The starting design was a nanobody of 121 residues directed at the C-terminal domain of beta-galactosidase from Paenibacillus macerans.

Target sequence: ALDAALPAGVTAQLRTDGEHDYVFVQNFSGQAARVELDGRGYTDAESGEALPGPLLELPVHGIAILKRKAQA

Starting nanobody sequence: QVQLQESGGGVVGPGGSLRLACAFSGRISSLDYMAWFRQTPGEERDFVAAIRLKNNEPSYGDFVEGRFTITRDNAKNTVNLQMNFLKPEDTADYYCAAYEFDNGRPRRSYWGQGTQVTVSS

In silico complex, binder last:
């Protein structure tokens, strides 16, 4: 899913439709987590906002769905 | 509201340098990040660089490969993008963006009108 090392208790699952990748990031740890994404461009699928960098912060039990261009 | 004004675009030869600037004003105390994106016609915007306003921590898209540097001038409310070793594939409209975050995620963004960078042989 992601090539970066994830913090303990954080998972990332990848789904793709061939045009875009969707990365589901879930924080199962008992604390807030900082997740460093790779340097690809990501959009927050819930809000539609392009992320201003590879850093994602998740609260306790937080979930994010990230969208990126699929690589050819 | 937040206003953004880009400047510094232009035409350069391969290997050249340009320095883009983005002045931001208005209700800027709630901003958490400033960023640069670029776009060519028919393509989605690509992430170029961002700076976290809290601590001036920079980040860069993979294609930058150490060639660009984002910095902030706190006194002038300006964010700069120094672009070195420019290549034809860097040709694009470059947009400045400002972000308000909520719970570690973007809640609201503001965008400039863009400044064109053209790298031609």
């Amino acid at each position: 899913a992601l090539d970066a090392a994830l913090p303990a208790g954080v998972t990332a699952q990848l789904r793709t439709d061939g045009e875009h990748d969707y990365v589901f990031v879930q924080n199962f740890s008992g604390q807030a987590a900082r997740v460093e994404l790779d340097g690809r461009g990501y959009t927050d699928a819930e809000s539609g906002e392009a992320l201003p960098g590879p850093l994602l912060e998740l609260p306790v039990h937080g979930i994010a769905i990230l969208k990126r261009k699929a690589q050819a | 509201q937040v206003q953004l004004q880009e400047s510094g675009g232009g035409v350069v030869g391969p290997g050249g340098s340009l320095r883009l600037a983005c002045a931001f004003s208005g209700r800027i105390s709630s901003l958490d990040y400033m960023a640069w994106f670029r776009q060519t016609p028919g393509e989605e915007r690509d992430f170029v660089a961002a700076i976290r306003l809290k601590n001036n921590e920079p980040s860069y898209g993979d294609f930058v490969e150490g060639r660009f540097t984002i910095t902030r001038d706190n006194a002038k409310n300006t964010v700069n993008l120094q672009m070195n070793f420019l290549k034809p594939e860097d040709t694009a409209d470059y947009y400045c963006a400002a972000y308000e975050f909520d719970n570690g995620r973007p809640r609201r963004s503001y965008w400039g009108q863009g400044t064109q960078v053209t790298v031609s042989s």

All structures and effects on binding described here were inferred by computation, and none was observed in an experiment. Residues are numbered sequentially along each chain, without an antibody numbering scheme.

The nanobody sat over the target loop running from Glu49 to Pro54. Binder Tyr33, Ala35, Phe47, Ala50, Tyr99 and Phe101 gathered around the target's Pro52, while binder Pro106 lay against target Glu49 and Leu51. Salt bridges flanked this largely nonpolar centre: binder Arg105 paired with target Asp44 and Glu46, binder Arg52 with target Glu57, and binder Glu57 with target Arg34. The nanobody framework also reached the target's His20, Gly39 and Lys69.

Each trial edited the parent, meaning the best design up to that point, and was compared with it. Edits always refer to binder residues.

## Trial 1: Arg105Tyr/Ser109Arg

Both edits fell in CDR3. Arg105 had formed salt bridges with target Asp44 and Glu46, hydrogen-bonded to the backbone of Ile63 and rested on Ala64. Ser109 had hydrogen-bonded to target Glu49.

Against the parent, the pair was predicted to bind more weakly and was dropped. The variant could not be placed reliably on the target. Tyrosine cannot replace a positive charge between acidic side chains, and arginine may have been too long for the serine's place, but either edit could have been responsible.

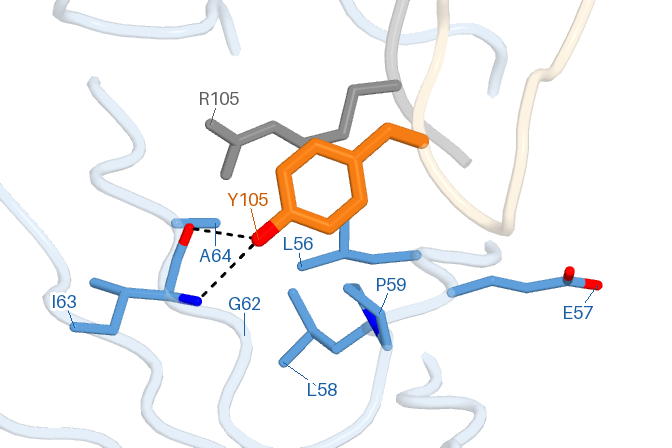
Arg105Tyr near target Glu57, Pro59, Ile63 and Ala64, with the old side chain in gray, the new one in orange and target residues in blue. Throughout, dashed lines are the polar contacts of just the one model drawn; some don't hold up in repeat predictions, and the text doesn't count them.

## Trial 2: Ser59Gln

Ser59, in CDR2, had rested against the target's Pro54.

With this edit, the nanobody was expected to hold the target more loosely, so serine stayed. No dependable binding mode emerged. A longer polar side chain may have been hard to accommodate against the proline ring.

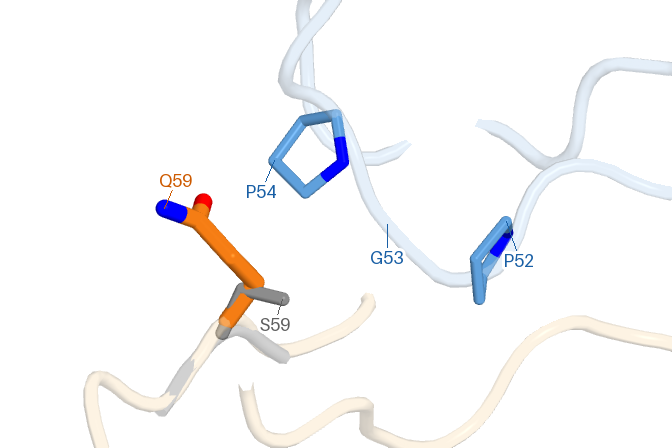
Ser59Gln beside target Pro52, Gly53 and Pro54, with the variant laid onto the parent's pose.

## Trial 3: Ala35Ser

Ala35, in CDR1, had been one of the side chains enclosing target Pro52.

The bottom line was poorer predicted binding, and the parent was unchanged. The position of the variant on the target was uncertain. Serine adds a hydroxyl, which is costly to bury unless it finds a hydrogen-bond partner, and it may not have found one in this parent.

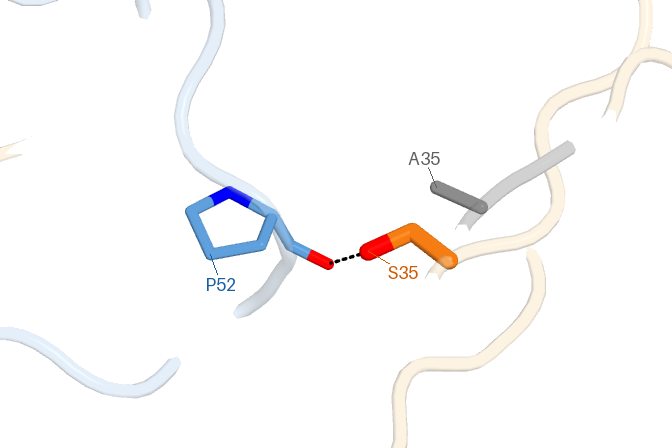
Ala35Ser next to target Pro52.

## Trial 4: Tyr33Met/Ala50Leu

Binder Tyr33 in CDR1 and binder Ala50 in CDR2 had both touched the target's Pro52.

Compared with the parent, computed binding was weaker, and neither edit was kept. The model gave no trustworthy arrangement of the complex. Aromatic rings stack well on proline, so methionine may have offered a poorer surface, or leucine may have crowded a space that suited alanine.

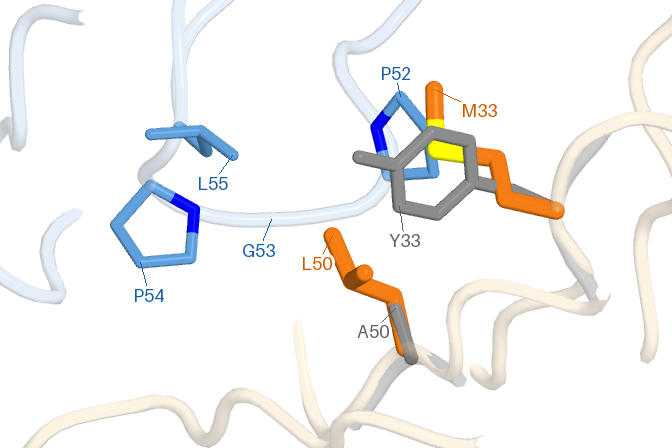
Tyr33Met/Ala50Leu, overlaid on the parent's pose, beside target Pro52 through Leu55.

## Trial 5: Pro106Ile

Pro106, in CDR3, had lain against target Glu49 and Leu51.

This nanobody was predicted to bind much more tightly, and it became the parent. Ile106 touched the same target residues as the proline. Elsewhere, binder Trp111 came into contact with target Ala50, while binder Arg105 left target Ala64. A branched hydrocarbon side chain probably fitted this stretch of the loop better, and removing proline's backbone constraint may have let CDR3 settle differently.

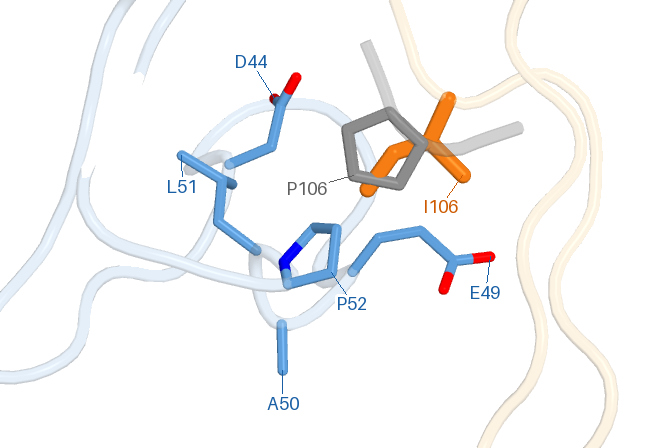
Pro106Ile with target Asp44 and Glu49 through Pro52.

## Trial 6: Ile106Thr

The newly introduced Ile106 had packed against the target's Glu49 and Leu51.

The result was far poorer predicted binding, so isoleucine remained. Thr106 only grazed Glu49 and no longer reached Leu51. Threonine branches at the same carbon as isoleucine but is smaller and carries a hydroxyl. This single edit suggested that branching was not enough and that the position favored a nonpolar surface.

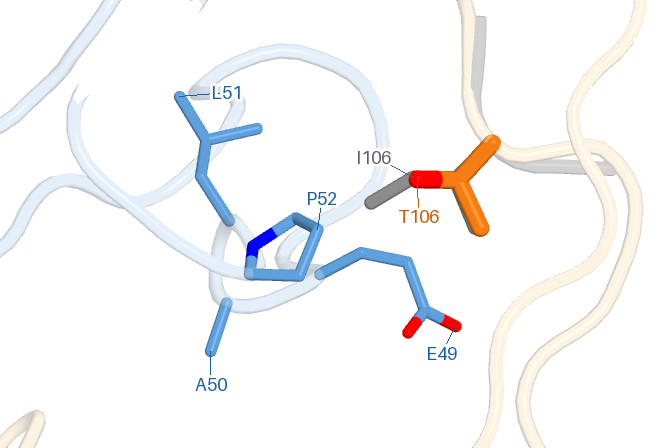
Ile106Thr beside target Glu49, Ala50, Leu51 and Pro52.

## Trial 7: Ala50Ile/Arg105Tyr

Binder Ala50 had touched target Pro52. Arg105 had paired with target Asp44 and Glu46 and hydrogen-bonded to the backbone of Ile63.

Relative to the parent, modelled binding was much weaker, and the pair was discarded. No reliable complex was obtained. As in trials 4 and 1, respectively, the edits added bulk beside Pro52 and removed a charge facing the acidic patch. Both were plausible costs, though neither was tested alone.

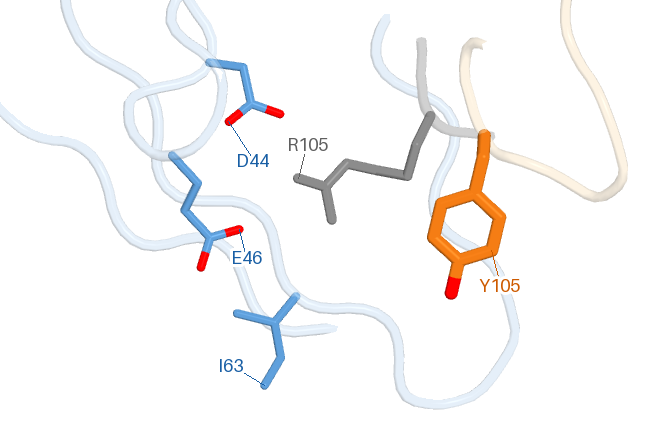
Arg105Tyr near target Asp44, Glu46 and Ile63, with the variant superimposed on the parent's pose.

## Trial 8: Tyr99Val/Ile106Gly

Tyr99, in CDR3, had hydrogen-bonded to the backbone of target Ala50 and packed on that residue and Pro52. Ile106 had covered target Glu49 and Leu51.

The edited nanobody was expected to bind far more loosely and was set aside. Its placement remained unresolved. Valine has neither tyrosine's reach nor its hydroxyl, and glycine has no side chain, so together they probably removed much of the surface that held the target loop.

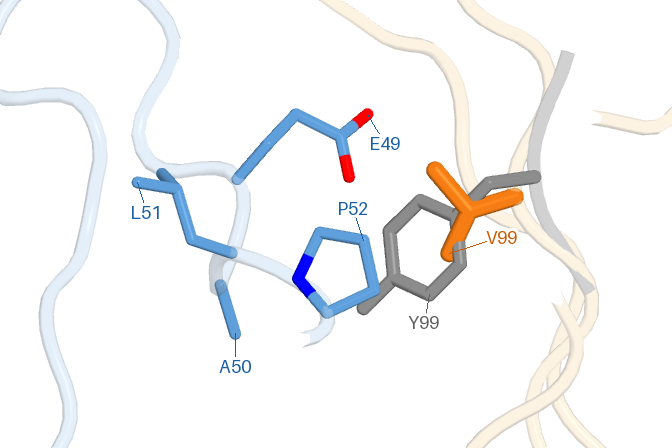
Tyr99Val, laid onto the parent's pose, beside target Glu49 through Pro52.

## Trial 9: Ile106Pro/Ser109Thr

This pair restored the original proline where Ile106 had contacted target Glu49 and Leu51, and added a methyl group to Ser109, which had hydrogen-bonded to Glu49.

Overall, predicted binding was much poorer, and the parent stood. Thr109 kept the hydrogen bond, but Pro106 touched only Glu49, and binder Trp111 lost its contact with target Ala50. Since trial 5 had isolated the advantage of isoleucine over proline, the reversal was the likely main cause. The threonine's own effect was unknown.

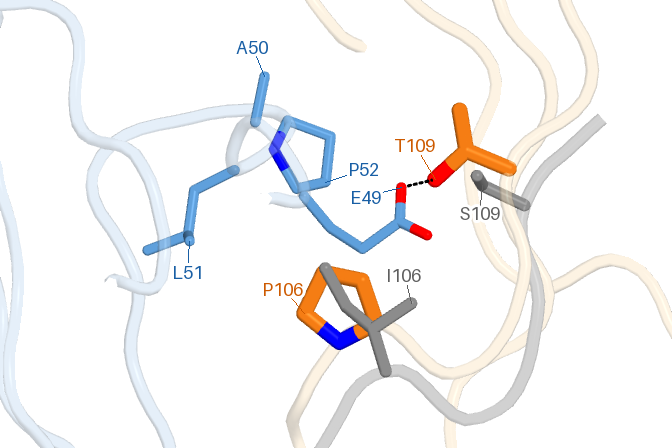
Ile106Pro/Ser109Thr with target Glu49, Ala50, Leu51 and Pro52.

## Trial 10: Tyr99Thr/Arg105Lys

Tyr99 had contacted target Ala50 and Pro52, with a hydrogen bond to the Ala50 backbone. Arg105 had engaged target Asp44, Glu46 and the Ile63 backbone.

Next to the parent, this variant was computed to bind much more weakly and was not kept. It had no convincing position on the target. Threonine, like valine earlier, was probably too short to stand in for tyrosine. Lysine preserved the charge but lacked arginine's broad hydrogen-bonding group, which may also have mattered.

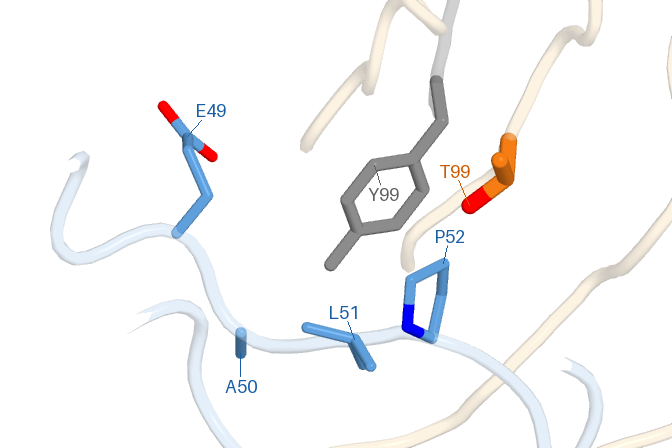
Tyr99Thr near target Glu49 through Pro52.

## Trial 11: Arg52Thr/Gly104Ala

Arg52, in CDR2, had formed a salt bridge with target Glu57 while lying close to the like-charged target Arg34. Gly104, in CDR3, had just brushed the same glutamate.

These edits were predicted to loosen binding greatly, and both were dropped. The complex could not be modelled with confidence. Losing the salt bridge may have outweighed any relief from repulsion, and alanine may have crowded the target or restricted the bend of CDR3.

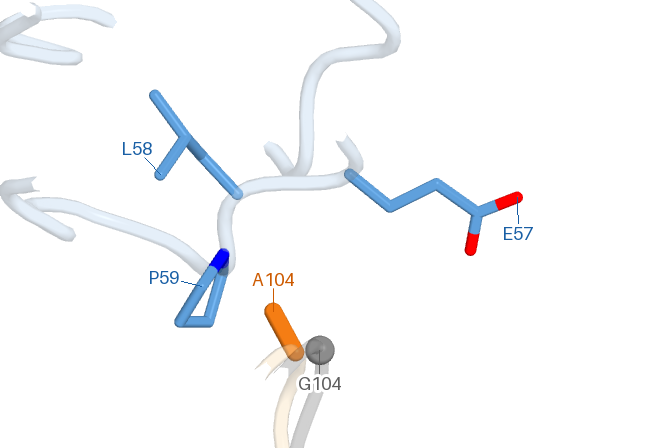
Gly104Ala near target Glu57, Leu58 and Pro59, with the variant placed on the parent's pose.

## Trial 12: Pro58Thr/Phe101Met

Pro58, in CDR2, had made no lasting contact with the target. Phe101, in CDR3, had packed against target Pro52.

On balance, predicted binding improved, and both edits joined Ile106 in the new parent. Thr58 also lacked a steady contact, and Met101 only skimmed Pro52. Binder Ile106 now reached that proline, while binder Phe47 moved off it. These contacts did not clearly explain the gain. Repacking around Pro52 or a freer CDR2 backbone was possible, and neither edit could be credited alone.

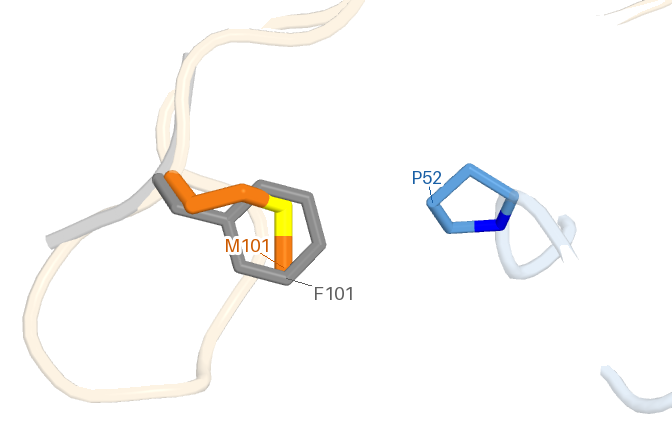
Phe101Met next to target Pro52.

## Trial 13: Tyr33Phe/Ser109Gly

Tyr33 had rested on target Pro52, and Ser109 had hydrogen-bonded to target Glu49.

Set against the parent, expected binding was far weaker, so both residues stayed as they were. No reliable bound structure was found. Each edit removed a hydroxyl. The serine's had a known target partner, making its loss the easier explanation, but a role for the tyrosine's could not be excluded.

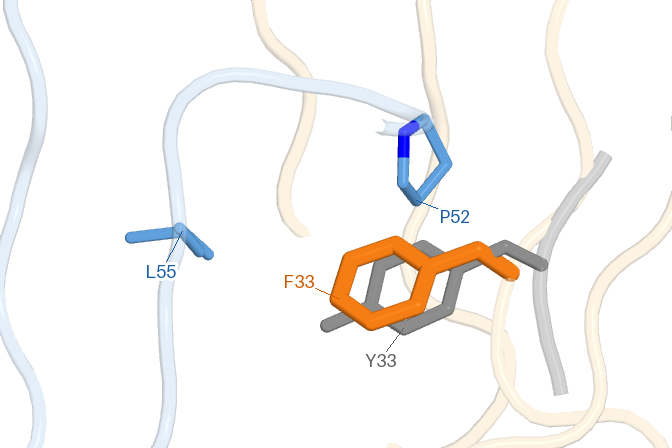
Tyr33Phe beside target Pro52 and Leu55.

## Trial 14: Arg52Phe/Ser59Tyr

Both positions lay in CDR2, where Arg52 had paired with target Glu57 near Arg34, and Ser59 had touched target Pro54.

The variant was modelled as binding much more loosely and was not carried forward. How it would sit on the target was unclear. Phenylalanine could not form the salt bridge, and tyrosine, like glutamine in trial 2, may have been too large for the space beside Pro54.

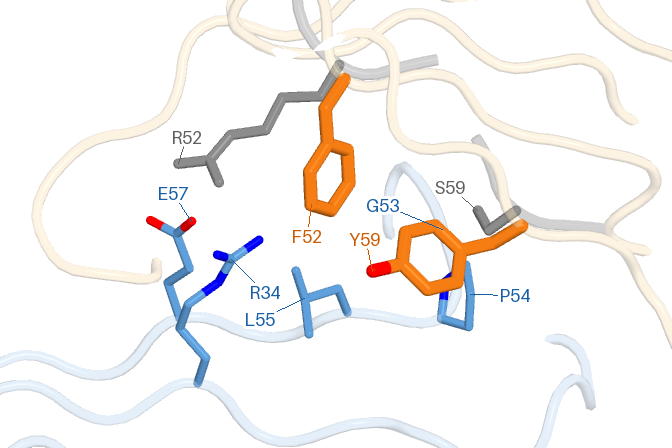
Arg52Phe/Ser59Tyr with target Arg34, Gly53, Pro54, Leu55 and Glu57.

## Trial 15: Arg52Ser/Ser59Ala

The same positions received small side chains, replacing the arginine that had bridged to target Glu57 and the serine that had touched target Pro54.

The net effect was poorer predicted binding, and the parent was retained. Ser52 made no stable target contact. Ala59 still lay against Pro54, although binder Phe47 lost its contact there. The missing salt bridge, shared by every replacement of Arg52, was a likely contributor. The smaller penalty than in trial 14 suggested that small side chains were easier to accommodate here than aromatic ones.

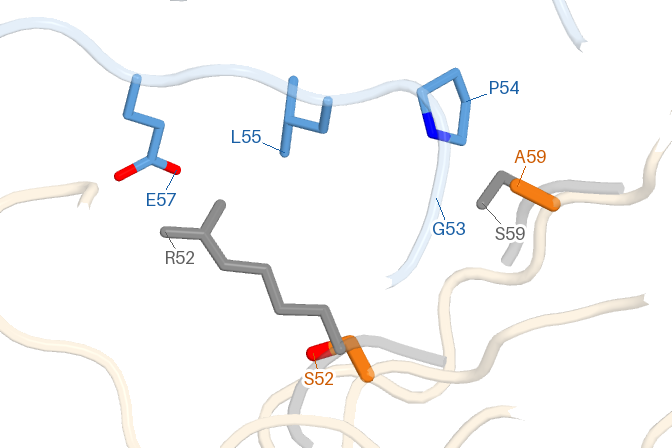
Arg52Ser/Ser59Ala near target Gly53, Pro54, Leu55 and Glu57.

## Trial 16: Ala35Ser/Ile106Val

Ala35 had touched target Pro52, and Ile106 had spanned target Glu49, Leu51 and Pro52.

Versus the parent, predicted binding was stronger, and both edits were kept. Ser35 stayed against Pro52 and added a hydrogen bond to its backbone, while Val106 touched only Glu49. Binder Tyr99 gained contact with target Leu51 and binder Met101 settled onto Pro52, which binder Ala50 no longer touched.

Ala35Ser alone had been unfavorable in trial 3, so its effect may have depended on the changes at positions 58, 101 and 106. Valine remained branched and nonpolar, and its smaller size perhaps let the loop shift within reach of the hydroxyl. The separate contributions were not established.

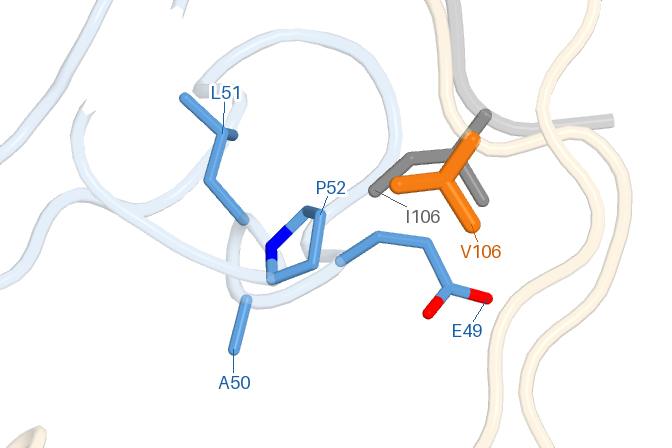
Ile106Val beside target Glu49, Ala50, Leu51 and Pro52.

## The final design and what the target favors

The best design came from trial 16 and differed from the start by Ala35Ser/Pro58Thr/Phe101Met/Pro106Val. It was predicted to bind far better than the starting nanobody, with a confidently modelled interface.

Final sequence: QVQLQESGGGVVGPGGSLRLACAFSGRISSLDYMSWFRQTPGEERDFVAAIRLKNNETSYGDFVEGRFTITRDNAKNTVNLQMNFLKPEDTADYYCAAYEMDNGRVRRSYWGQGTQVTVSS

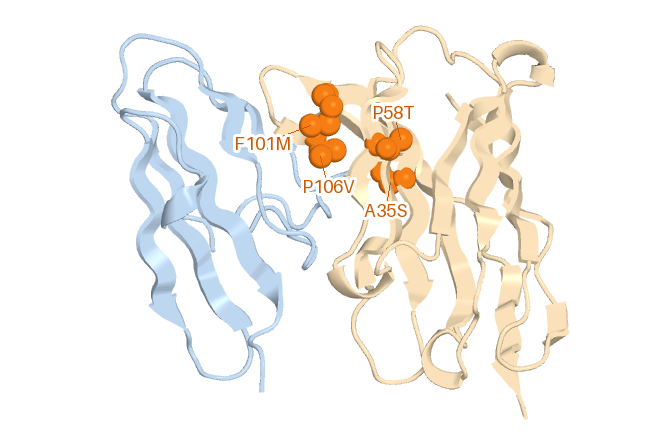
The whole final complex, with the target in pale blue, the binder in pale orange and side chains that differ from the start as orange spheres.

The predictions favored a close fit around the target's Glu49 to Pro54 loop, centred on Pro52. The clearest preference was for a branched, nonpolar side chain at binder position 106: isoleucine, or valine together with Ser35. Tyr33 and Tyr99 supplied aromatic surfaces and Met101 a flexible nonpolar one. Tyr99 and Ser35 also hydrogen-bonded to the loop's backbone, although serine was favored only in the later combination. Small residues appeared to suit binder positions 50 and 59.

Around that centre, the predictions favored keeping binder Arg105 facing target Asp44 and Glu46, binder Arg52 facing target Glu57, and a hydroxyl at position 109 for target Glu49. This evidence came from paired edits and was less direct. Other contacts in the final model were never tested by editing, including binder Glu57 with target Arg34, Glu44 and Asp46 with target Lys69, Asp62 with target Gly39, and Phe37 and Phe47 with the central loop.

The changes to avoid, according to these predictions, were threonine, proline or glycine at binder position 106, added bulk at 50 or 59, a short side chain at 99, and replacement of either interface arginine.